# Side-chain changes in an antibody Fv directed at a GIY-YIG nuclease family protein

A glutamate projected from a helix of the target, a GIY-YIG nuclease family protein from the Bacteroidota/Chlorobiota group, toward the place where the heavy and light chains of an antibody Fv met. The target sequence, which may represent a single domain, and the starting Fv were as follows.

Target: MNFVYVLKSQQDGKRYIGLTNNLEKRLRQHNSGKVKSTKNRRPFSLVYYEEFEDRSEAAQREKFFKTGKGREFLNNKLMVL

Starting design: VH: QVQLVQSGAELKKPGSSVKVSCKASGYTSDVYAINWVKQAPGQGLEWIGRINDNFDILHYNQDFKDKATLTVDKSTNTAYMELSSLRSEDTAVYYCARSLVFTIYDWGQGTLVTVSS VL: DIQMTQSPSTLSASVGDRVTITCKASENVDEELSWYQQKPGKAPKLLIYGADYLQTGVPSRFSGSGSGTDFTLTISSLQPDDFATYYCGQTYSPVNTFGQGTKVEVK

The two are predicted to dock like this:
């Protein structure tokens, strides 16, 4: 199973978008400071994810979330929460 | 305090159905899913399925796919499990349980469903 | 589905003993293994998640270890409150599975 996930930094309020095959392990890695790109933005909350059996589809979805249209989708989705 | 409060015990006849509720309270926010777990008398834990209605994510144990139906009422923050075509083998305590993704952190108090002629 | 096998099925022990329970997965689950405690008539309670992370409020005499397929729950000095049934559960797969349980009882 592949996961495209969205974190929110409690430090700066901004998102991080990633792809993993083990979402709970990846979240622990981010919050323990083992991920260089997010180390200074900890702690993080998981705010959204999608599951994919196909790694290629997950990669395409991750890229979509990093576009302007993907940001609009996430803004609409997360405002309900 | 996060709490999962389940509906009361049920006594059912074979062939009927039952709908067990699980109301979540005390959450501050966040993504979570509601899992359902069966424990027959004197037996271990058997995972039934999980629902995260916020993201339209639903997984079933294959053994329960034709037995259990999982739903959520977001307006009342209540999850439901309906068991159909009840048989004596369905007699068990049923737990609801909260997970972030797959790891279960909190459990409801359990609901005894007894199926008897 | 990933099969989880616990050993032993039943364990007799005295207060103060070091207790070790093992859990084996039929395939790799990384560190995605949880341990639960259940007392008669009560819901399970989470002790350990992610193989070795202690849940808030759980006494430090409980510890977990392992990765991949082989996992261990240890109680360093058994207390009267620790007589219970213990379950492992893998959380790597979308389909969760539990071990059959280990009953820890008074010797």
């Amino acid at each position: 199973m592949n996961f495209v996930y969205v974190l929110k930094s409690q430090q700066d309020g901004k998102r991080y978008i990633g792809l993993t095959n083990n979402l709970e392990k990846r979240l622990r890695q981010h919050n323990s400071g083992k991920v260089k790109s997010t180390k200074n933005r900890r702690p993080f909350s998981l705010v959204y994810y999608e599951e994919f059996e196909d790694r290629s589809e997950a990669a395409q979805r991750e890229k979509f979330f990093k576009t302007g249209k993907g940001r609009e989708f996430l803004n609409n989705k997360l405002m309900v929460l | 305090q996060v709490q999962l409060v389940q509906s009361g015990a049920e006594l059912k006849k074979p062939g009927s159905s039952v709908k067990v509720s699980c109301k979540a309270s005390g959450y501050t926010s966040d993504v979570y899913a509601i899992n359902w777990v069966k424990q027959a008398p004197g037996q271990g834990l058997e995972w039934i399925g999980r629902i995260n209605d916020n993201f339209d994510i639903l997984h079933y144990n294959q053994d329960f796919k034709d037995k259990a139906t999982l739903t959520v009422d977001k307006s009342t923050n209540t999850a439901y499990m309906e068991l159909s075509s009840l048989r004596s083998e369905d007699t068990a305590v049923y737990y609801c349980a909260r997970s972030l993704v797959f790891t279960i952190y909190d459990w409801g108090q359990g609901t005894l469903v007894t199926v008897s002629s | 589905d990933i099969q989880m096998t616990q050993s032993p099925s039943t364990l007799s022990a005295s207060v103060g003993d070091r207790v070790t329970i093992t859990c084996k997965a039929s395939e790799n689950v990384d560190e995605e293994l949880s341990w639960y405690q259940q007392k008669p008539g009560k819901a399970p309670k989470l002790l350990i998640y992610g193989a070795d992370y202690l849940q808030t409020g759980v006494p430090s005499r409980f510890s977990g270890s392992g990765s991949g397929t082989d996992f261990t729950l240890t109680i360093s000095s058994l207390q009267p409150d620790d007589f219970a049934t213990y379950y492992c559960g893998q959380t790597y797969s979308p389909v969760n599975t539990f071990g059959q349980g280990t009953k820890v009882e008074v010797k």

All structures described here were modeled, so every effect on binding should be read as a prediction and not a measurement. Residues were numbered sequentially along each chain, without an antibody numbering scheme.

The glutamate, target E24, accepted hydrogen bonds from heavy V101, F102 and T103 in CDR-H3. On one side, CDR-H1 and CDR-H2 covered a target strand bearing V47, Y48, Y49 and E51 and reached the target's terminal L81. On the other, the light chain met target M1, N22, K25 and R28. Each mutant was made from, and compared with, the best design up to that point, called the working design.

## 1. Heavy D30N

The heavy D30N mutant, altered in CDR-H1, was predicted to bind much more tightly and became the working design. The aspartate had made no lasting contact, whereas the asparagine rested against target L81. A neutral amide plausibly suited this hydrophobic chain end better than a carboxylate did.

The wider interface also shifted. Heavy N54 gained a backbone hydrogen bond with target K77, and heavy V101 reached target F3 while losing its backbone bond to target E24. Heavy V31 and L100 drew away from target V47 and L46, respectively. The benefit may therefore have come partly from a reseating of the heavy chain.

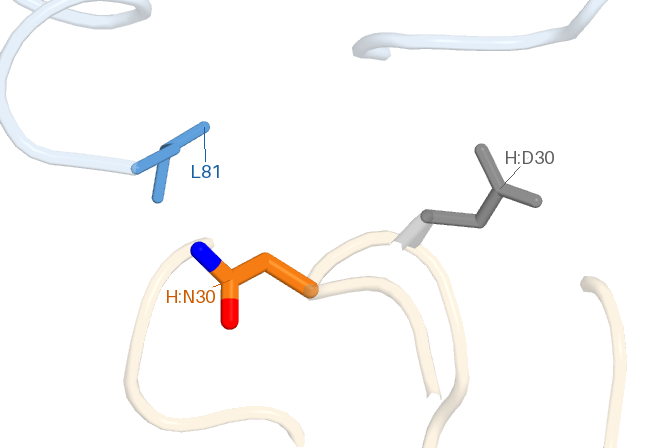
Heavy D30N beside target L81, with the old binder laid onto the new pose, the old side chain in gray, the new one in orange and the target residue in blue. Only one of the repeated predictions is pictured each time, with dashes for its possible hydrogen bonds; a bond that most other predictions lack is treated as absent in the text.

## 2. Heavy F102R

Heavy F102R, in CDR-H3, was disfavored by the calculation and set aside. The phenylalanine had lain against target F3. Arginine instead formed a salt bridge with target E51 and a backbone hydrogen bond to target E24, while light P94 lost contact with target M1. The new ion pair may not have repaid the cost of confining and desolvating a long, charged side chain.

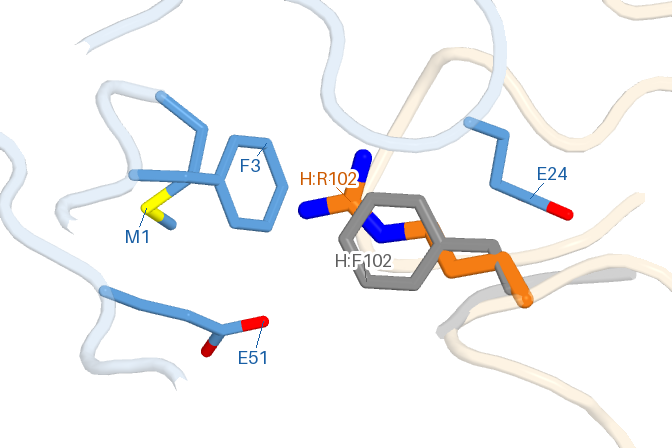
Heavy F102R with target M1, F3, E24 and E51.

## 3. Heavy N30F, light D30H and light Y92S

Combining heavy N30F with light D30H and Y92S left predicted affinity about the same, and none of these changes was kept. Phenylalanine touched target L81 as asparagine had. Light H30 gave up the aspartate's hydrogen bond to target N22, light S92 lost the tyrosine's faint contact with that residue, and heavy V31 moved from target Y49 to V47. Either each change mattered little or their effects canceled.

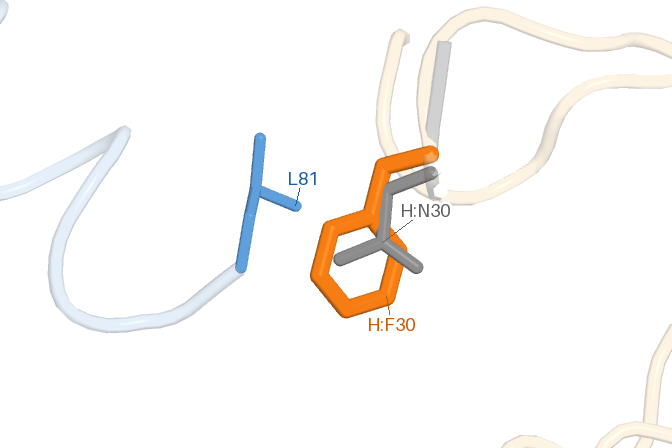
Heavy N30F next to target L81.

## 4. Heavy I57L

The calculation was indifferent to heavy I57L in CDR-H2, so isoleucine stayed. Both side chains sat against target Y49 and E51, which suggested that an aliphatic group of this size served regardless of where it branched.

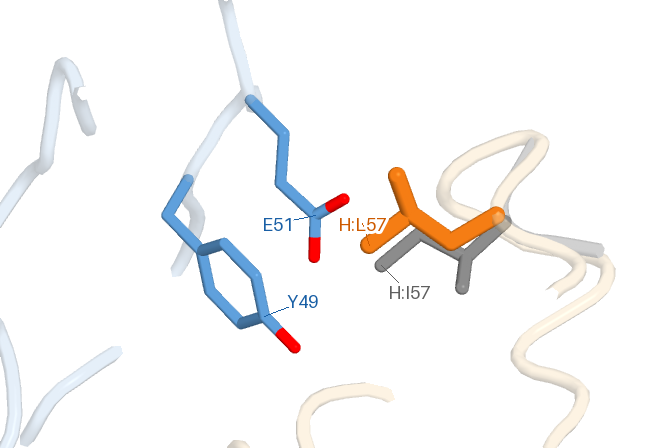
Heavy I57L with target Y49 and E51.

## 5. Heavy I57Y

Heavy I57Y was expected to reduce affinity sharply and was not adopted. Tyrosine preserved the contacts with target Y49 and E51, extended to target E50 and hydrogen-bonded to the E51 backbone. Heavy V31, L100 and V101 recovered their starting interactions with target V47, L46 and E24, but heavy N54 lost its hold on target K77 and L81. The larger ring may have pushed the heavy chain into a less favorable seating, despite the added local contacts.

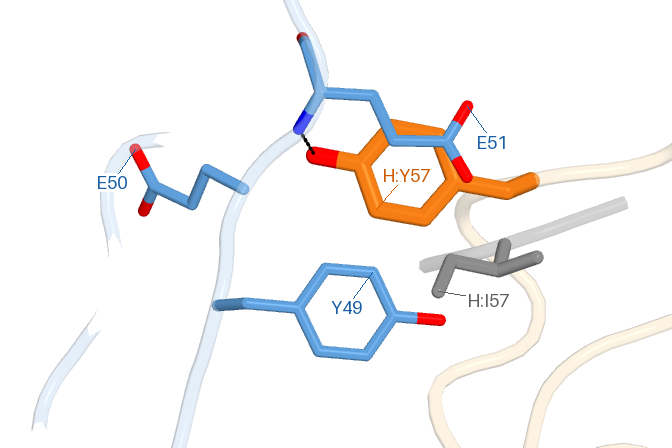
Heavy I57Y alongside target Y49, E50 and E51.

## 6. Heavy L100F

The calculation favored heavy L100F in CDR-H3, and this mutant became the working design. Leucine had only grazed target E24, L27 and L46, whereas phenylalanine settled against both target leucines. Heavy V31 shifted from target Y49 to V47, and light Y92 closed onto target N22. The ring probably filled a hydrophobic space between helix and strand that the smaller side chain had left partly empty.

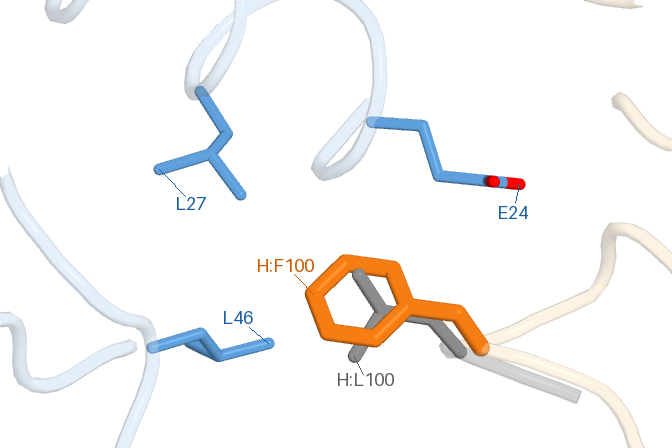
Heavy L100F with target E24, L27 and L46.

## 7. Light T91S

Light T91S, in CDR-L3, made no appreciable difference to computed binding, and the working design stood. Threonine and serine each lay at the limit of contact with target E24, so the methyl group appeared to contribute little.

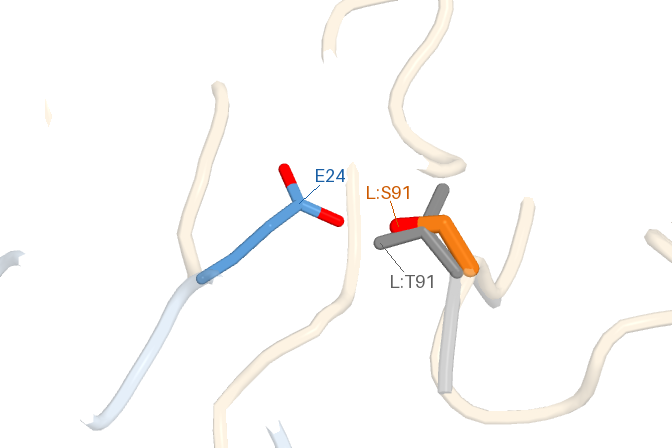
Light T91S near target E24.

## 8. Heavy A33S

The heavy A33S mutant was predicted to bind about as tightly as the working design and was not retained. Alanine at this CDR-H1 position had no persistent partner. Serine brushed target Y49, while heavy V101 lost contact with the same tyrosine. The added hydroxyl found no hydrogen bond on the target.

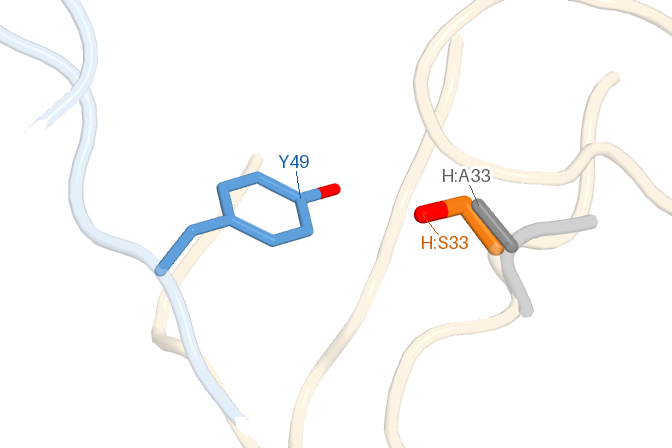
Heavy A33S near target Y49.

## 9. Heavy I57Y in the heavy F100 background

Made again with heavy F100 in place, heavy I57Y was predicted to weaken binding and was rejected. As before, tyrosine added target E50 and a bond to the target E51 backbone to the isoleucine's contacts. This time heavy V31 gained target Y49, but heavy H59 no longer leaned on target E51 and heavy V101 left target F3. In both backgrounds, the ring seemed to gain its contacts at the expense of other residues.

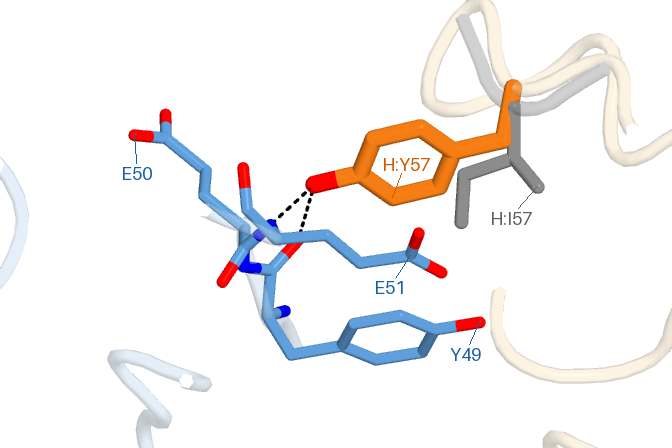
Heavy I57Y with target Y49, E50 and E51.

## 10. Heavy V101W

Heavy V101W was strongly disfavored by the calculation, and valine was kept. The valine had nestled among target F3, L23, E24 and Y49. The mutant could not be placed reliably, so its contacts could not be interpreted, although an indole was probably too large for so enclosed a position.

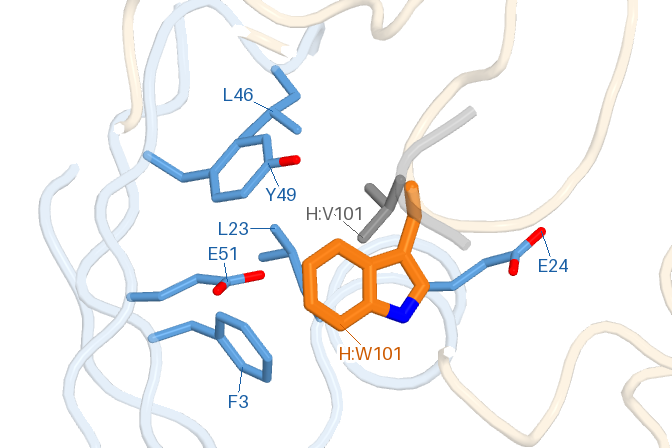
Heavy V101W with target F3, L23, E24, L46, Y49 and E51.

## 11. Heavy N30S, F55W and T103I

Together, heavy N30S, F55W and T103I were expected to reduce affinity greatly, and all were discarded. Heavy S30 left target L81 and only skimmed target Y48 and Y49. Heavy W55 held none of the phenylalanine's contacts with those same residues. Heavy I103 still touched target E24 but lacked the threonine's side-chain and backbone hydrogen bonds.

Elsewhere, heavy V31 gained target Y48 and Y49, while heavy N54 and V101 lost target L81 and F3, respectively. Both lost hydrophobic contact and a less satisfied carboxylate were plausible costs, but no single change could be blamed.

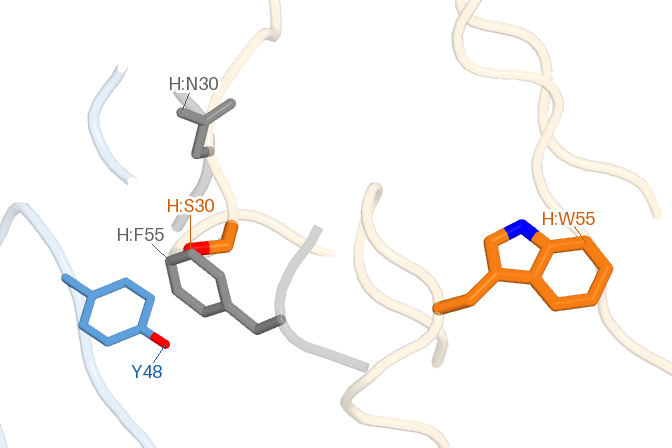
Heavy F55W and N30S near target Y48, with the old binder laid onto the new pose.

## 12. Heavy F100Y

The heavy F100Y mutant was predicted to bind more weakly, so phenylalanine remained. Both rings lay against target L27 and L46, and the contacts did not explain the difference. One possibility was a penalty for removing the hydroxyl from water beside these leucines.

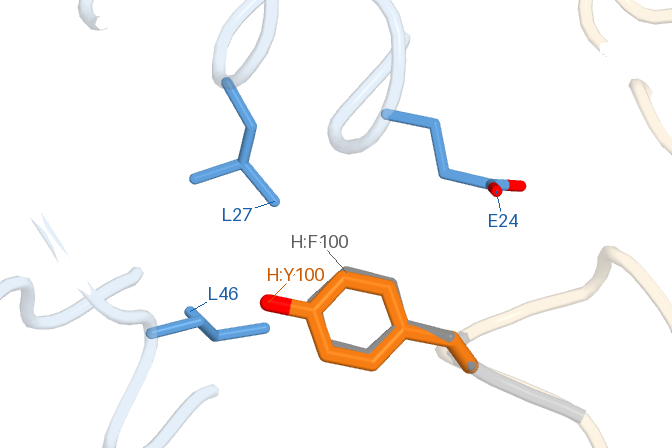
Heavy F100Y with target E24, L27 and L46.

## 13. Heavy F102T, light D52S and light T91S

Heavy F102T with light D52S and T91S was expected to enhance affinity, and all three changes entered the working design. Heavy T102 gave up the ring's contact with target F3, kept the backbone bond to target E24 and added a hydroxyl bond to that glutamate. Light position 52 had no stable contact before or after, and light position 91 remained marginal to target E24.

Heavy F100 also reached target E24, heavy V101 left target F3, and the salt bridge to target K25 passed from light E31 to light D30, with E31 now resting against the lysine. Better coordination of the glutamate was an attractive explanation, particularly as light T91S alone had been neutral. However, heavy F102T was never separated from light D52S, whose loss of charge could have acted indirectly.

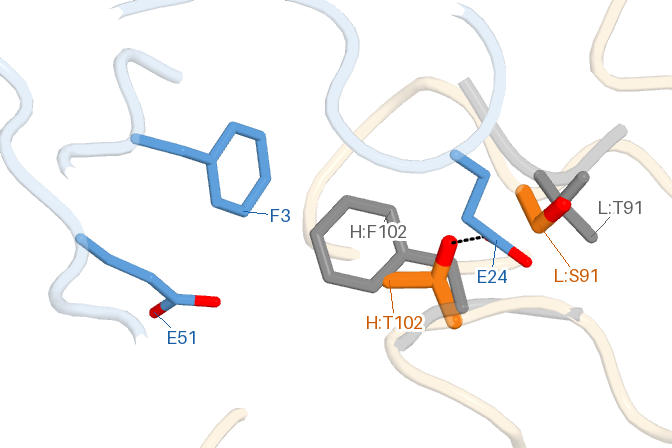
Heavy F102T and light T91S with target F3, E24 and E51.

## 14. Heavy I57R, F100Y and T103I

Much weaker binding was predicted for the mutant carrying heavy I57R, F100Y and T103I, which was not carried forward. Heavy R57 kept the isoleucine's partners and bonded to the backbone of target Y49. Heavy Y100 stayed against target L46 and bonded to its backbone, but left target E24 and L27. Heavy I103 again replaced hydrogen bonds to target E24 with simple contact.

Although heavy V31 gained target Y49, heavy N30, N54 and F55 all released target L81. The new bonds apparently failed to offset these losses, but the share of each change was unresolved.

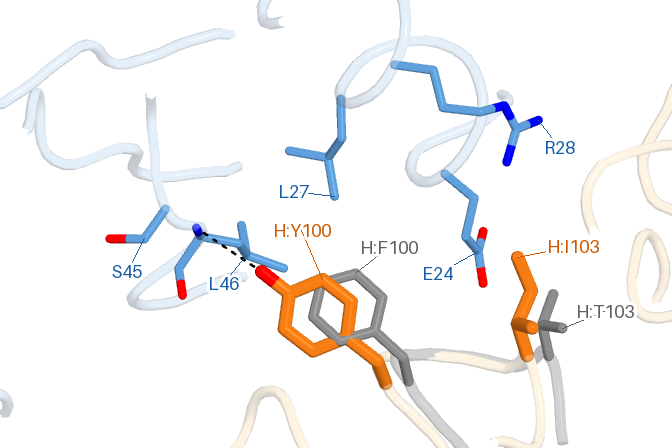
Heavy F100Y and T103I with target E24, L27, R28, S45 and L46.

## 15. Light G50Q

The calculation disfavored light G50Q in CDR-L2, and glycine was retained. Where glycine had scarcely reached target R28, glutamine lay along it and hydrogen-bonded to target E24. Heavy Y105 also bonded to the glutamate, heavy V101 regained target F3, and light E31 recovered its salt bridge with target K25. In exchange, target E24 lost its contact with heavy V101, its side-chain bond from heavy T102 and its backbone bond from heavy T103. Glutamine seemed to compete with CDR-H3 for a carboxylate that was already well coordinated.

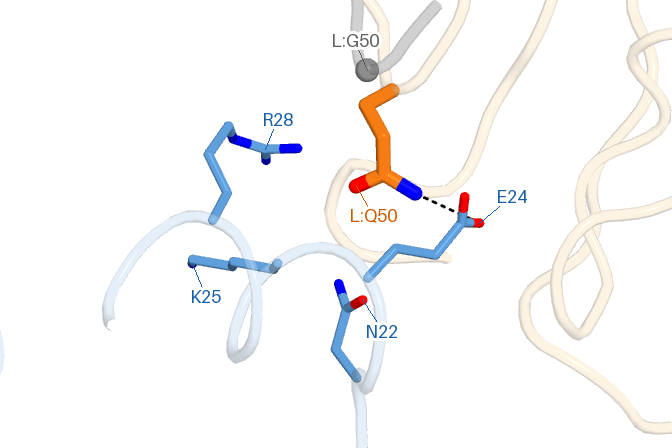
Light G50Q with target N22, E24, K25 and R28.

## The final design and the preferences of the site

The best design was mutant 13, which carried heavy D30N, L100F and F102T with light D52S and T91S. It was predicted to bind far more tightly than the starting Fv, and its interface was modeled with confidence.

Final design: VH: QVQLVQSGAELKKPGSSVKVSCKASGYTSNVYAINWVKQAPGQGLEWIGRINDNFDILHYNQDFKDKATLTVDKSTNTAYMELSSLRSEDTAVYYCARSFVTTIYDWGQGTLVTVSS VL: DIQMTQSPSTLSASVGDRVTITCKASENVDEELSWYQQKPGKAPKLLIYGASYLQTGVPSRFSGSGSGTDFTLTISSLQPDDFATYYCGQSYSPVNTFGQGTKVEVK

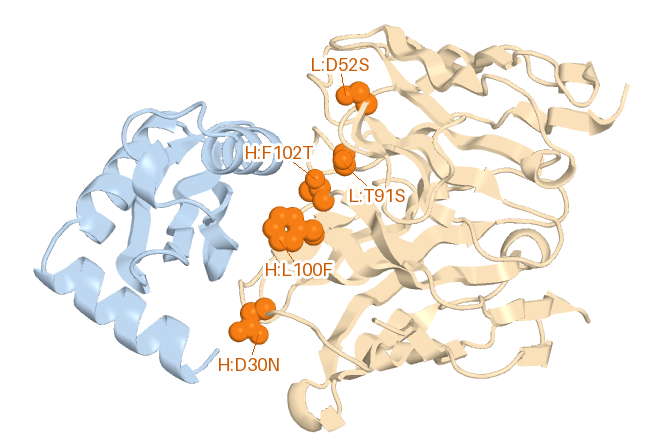
The whole final complex, with the target in pale blue, the binder in pale orange and the side chains that differ from the start as orange spheres.

The predictions favored a CDR-H3 that held target E24 through the backbones and hydroxyls of heavy T102 and T103. Next to these, they favored a compact valine at heavy 101 and phenylalanine at heavy 100 against target L27 and L46. Along the target strand, the preferred design placed heavy F55 on Y48 and Y49, a medium aliphatic residue at heavy 57 on Y49 and E51, and heavy H59 in a hydrogen bond with E51. An uncharged residue at heavy 30 suited target L81, while the acidic light D30, E31 and E32 complemented target K25 and R28.

The calculation disfavored tyrosine at heavy 57 or 100, tryptophan at heavy 101, arginine at heavy 102 and glutamine at light 50. Heavy F55W, I57R and T103I appeared only in strongly disfavored combinations and so were less certain liabilities. Overall, the predictions favored side chains sized to the available space, and weighed against new hydrogen bonds or salt bridges that displaced existing contacts.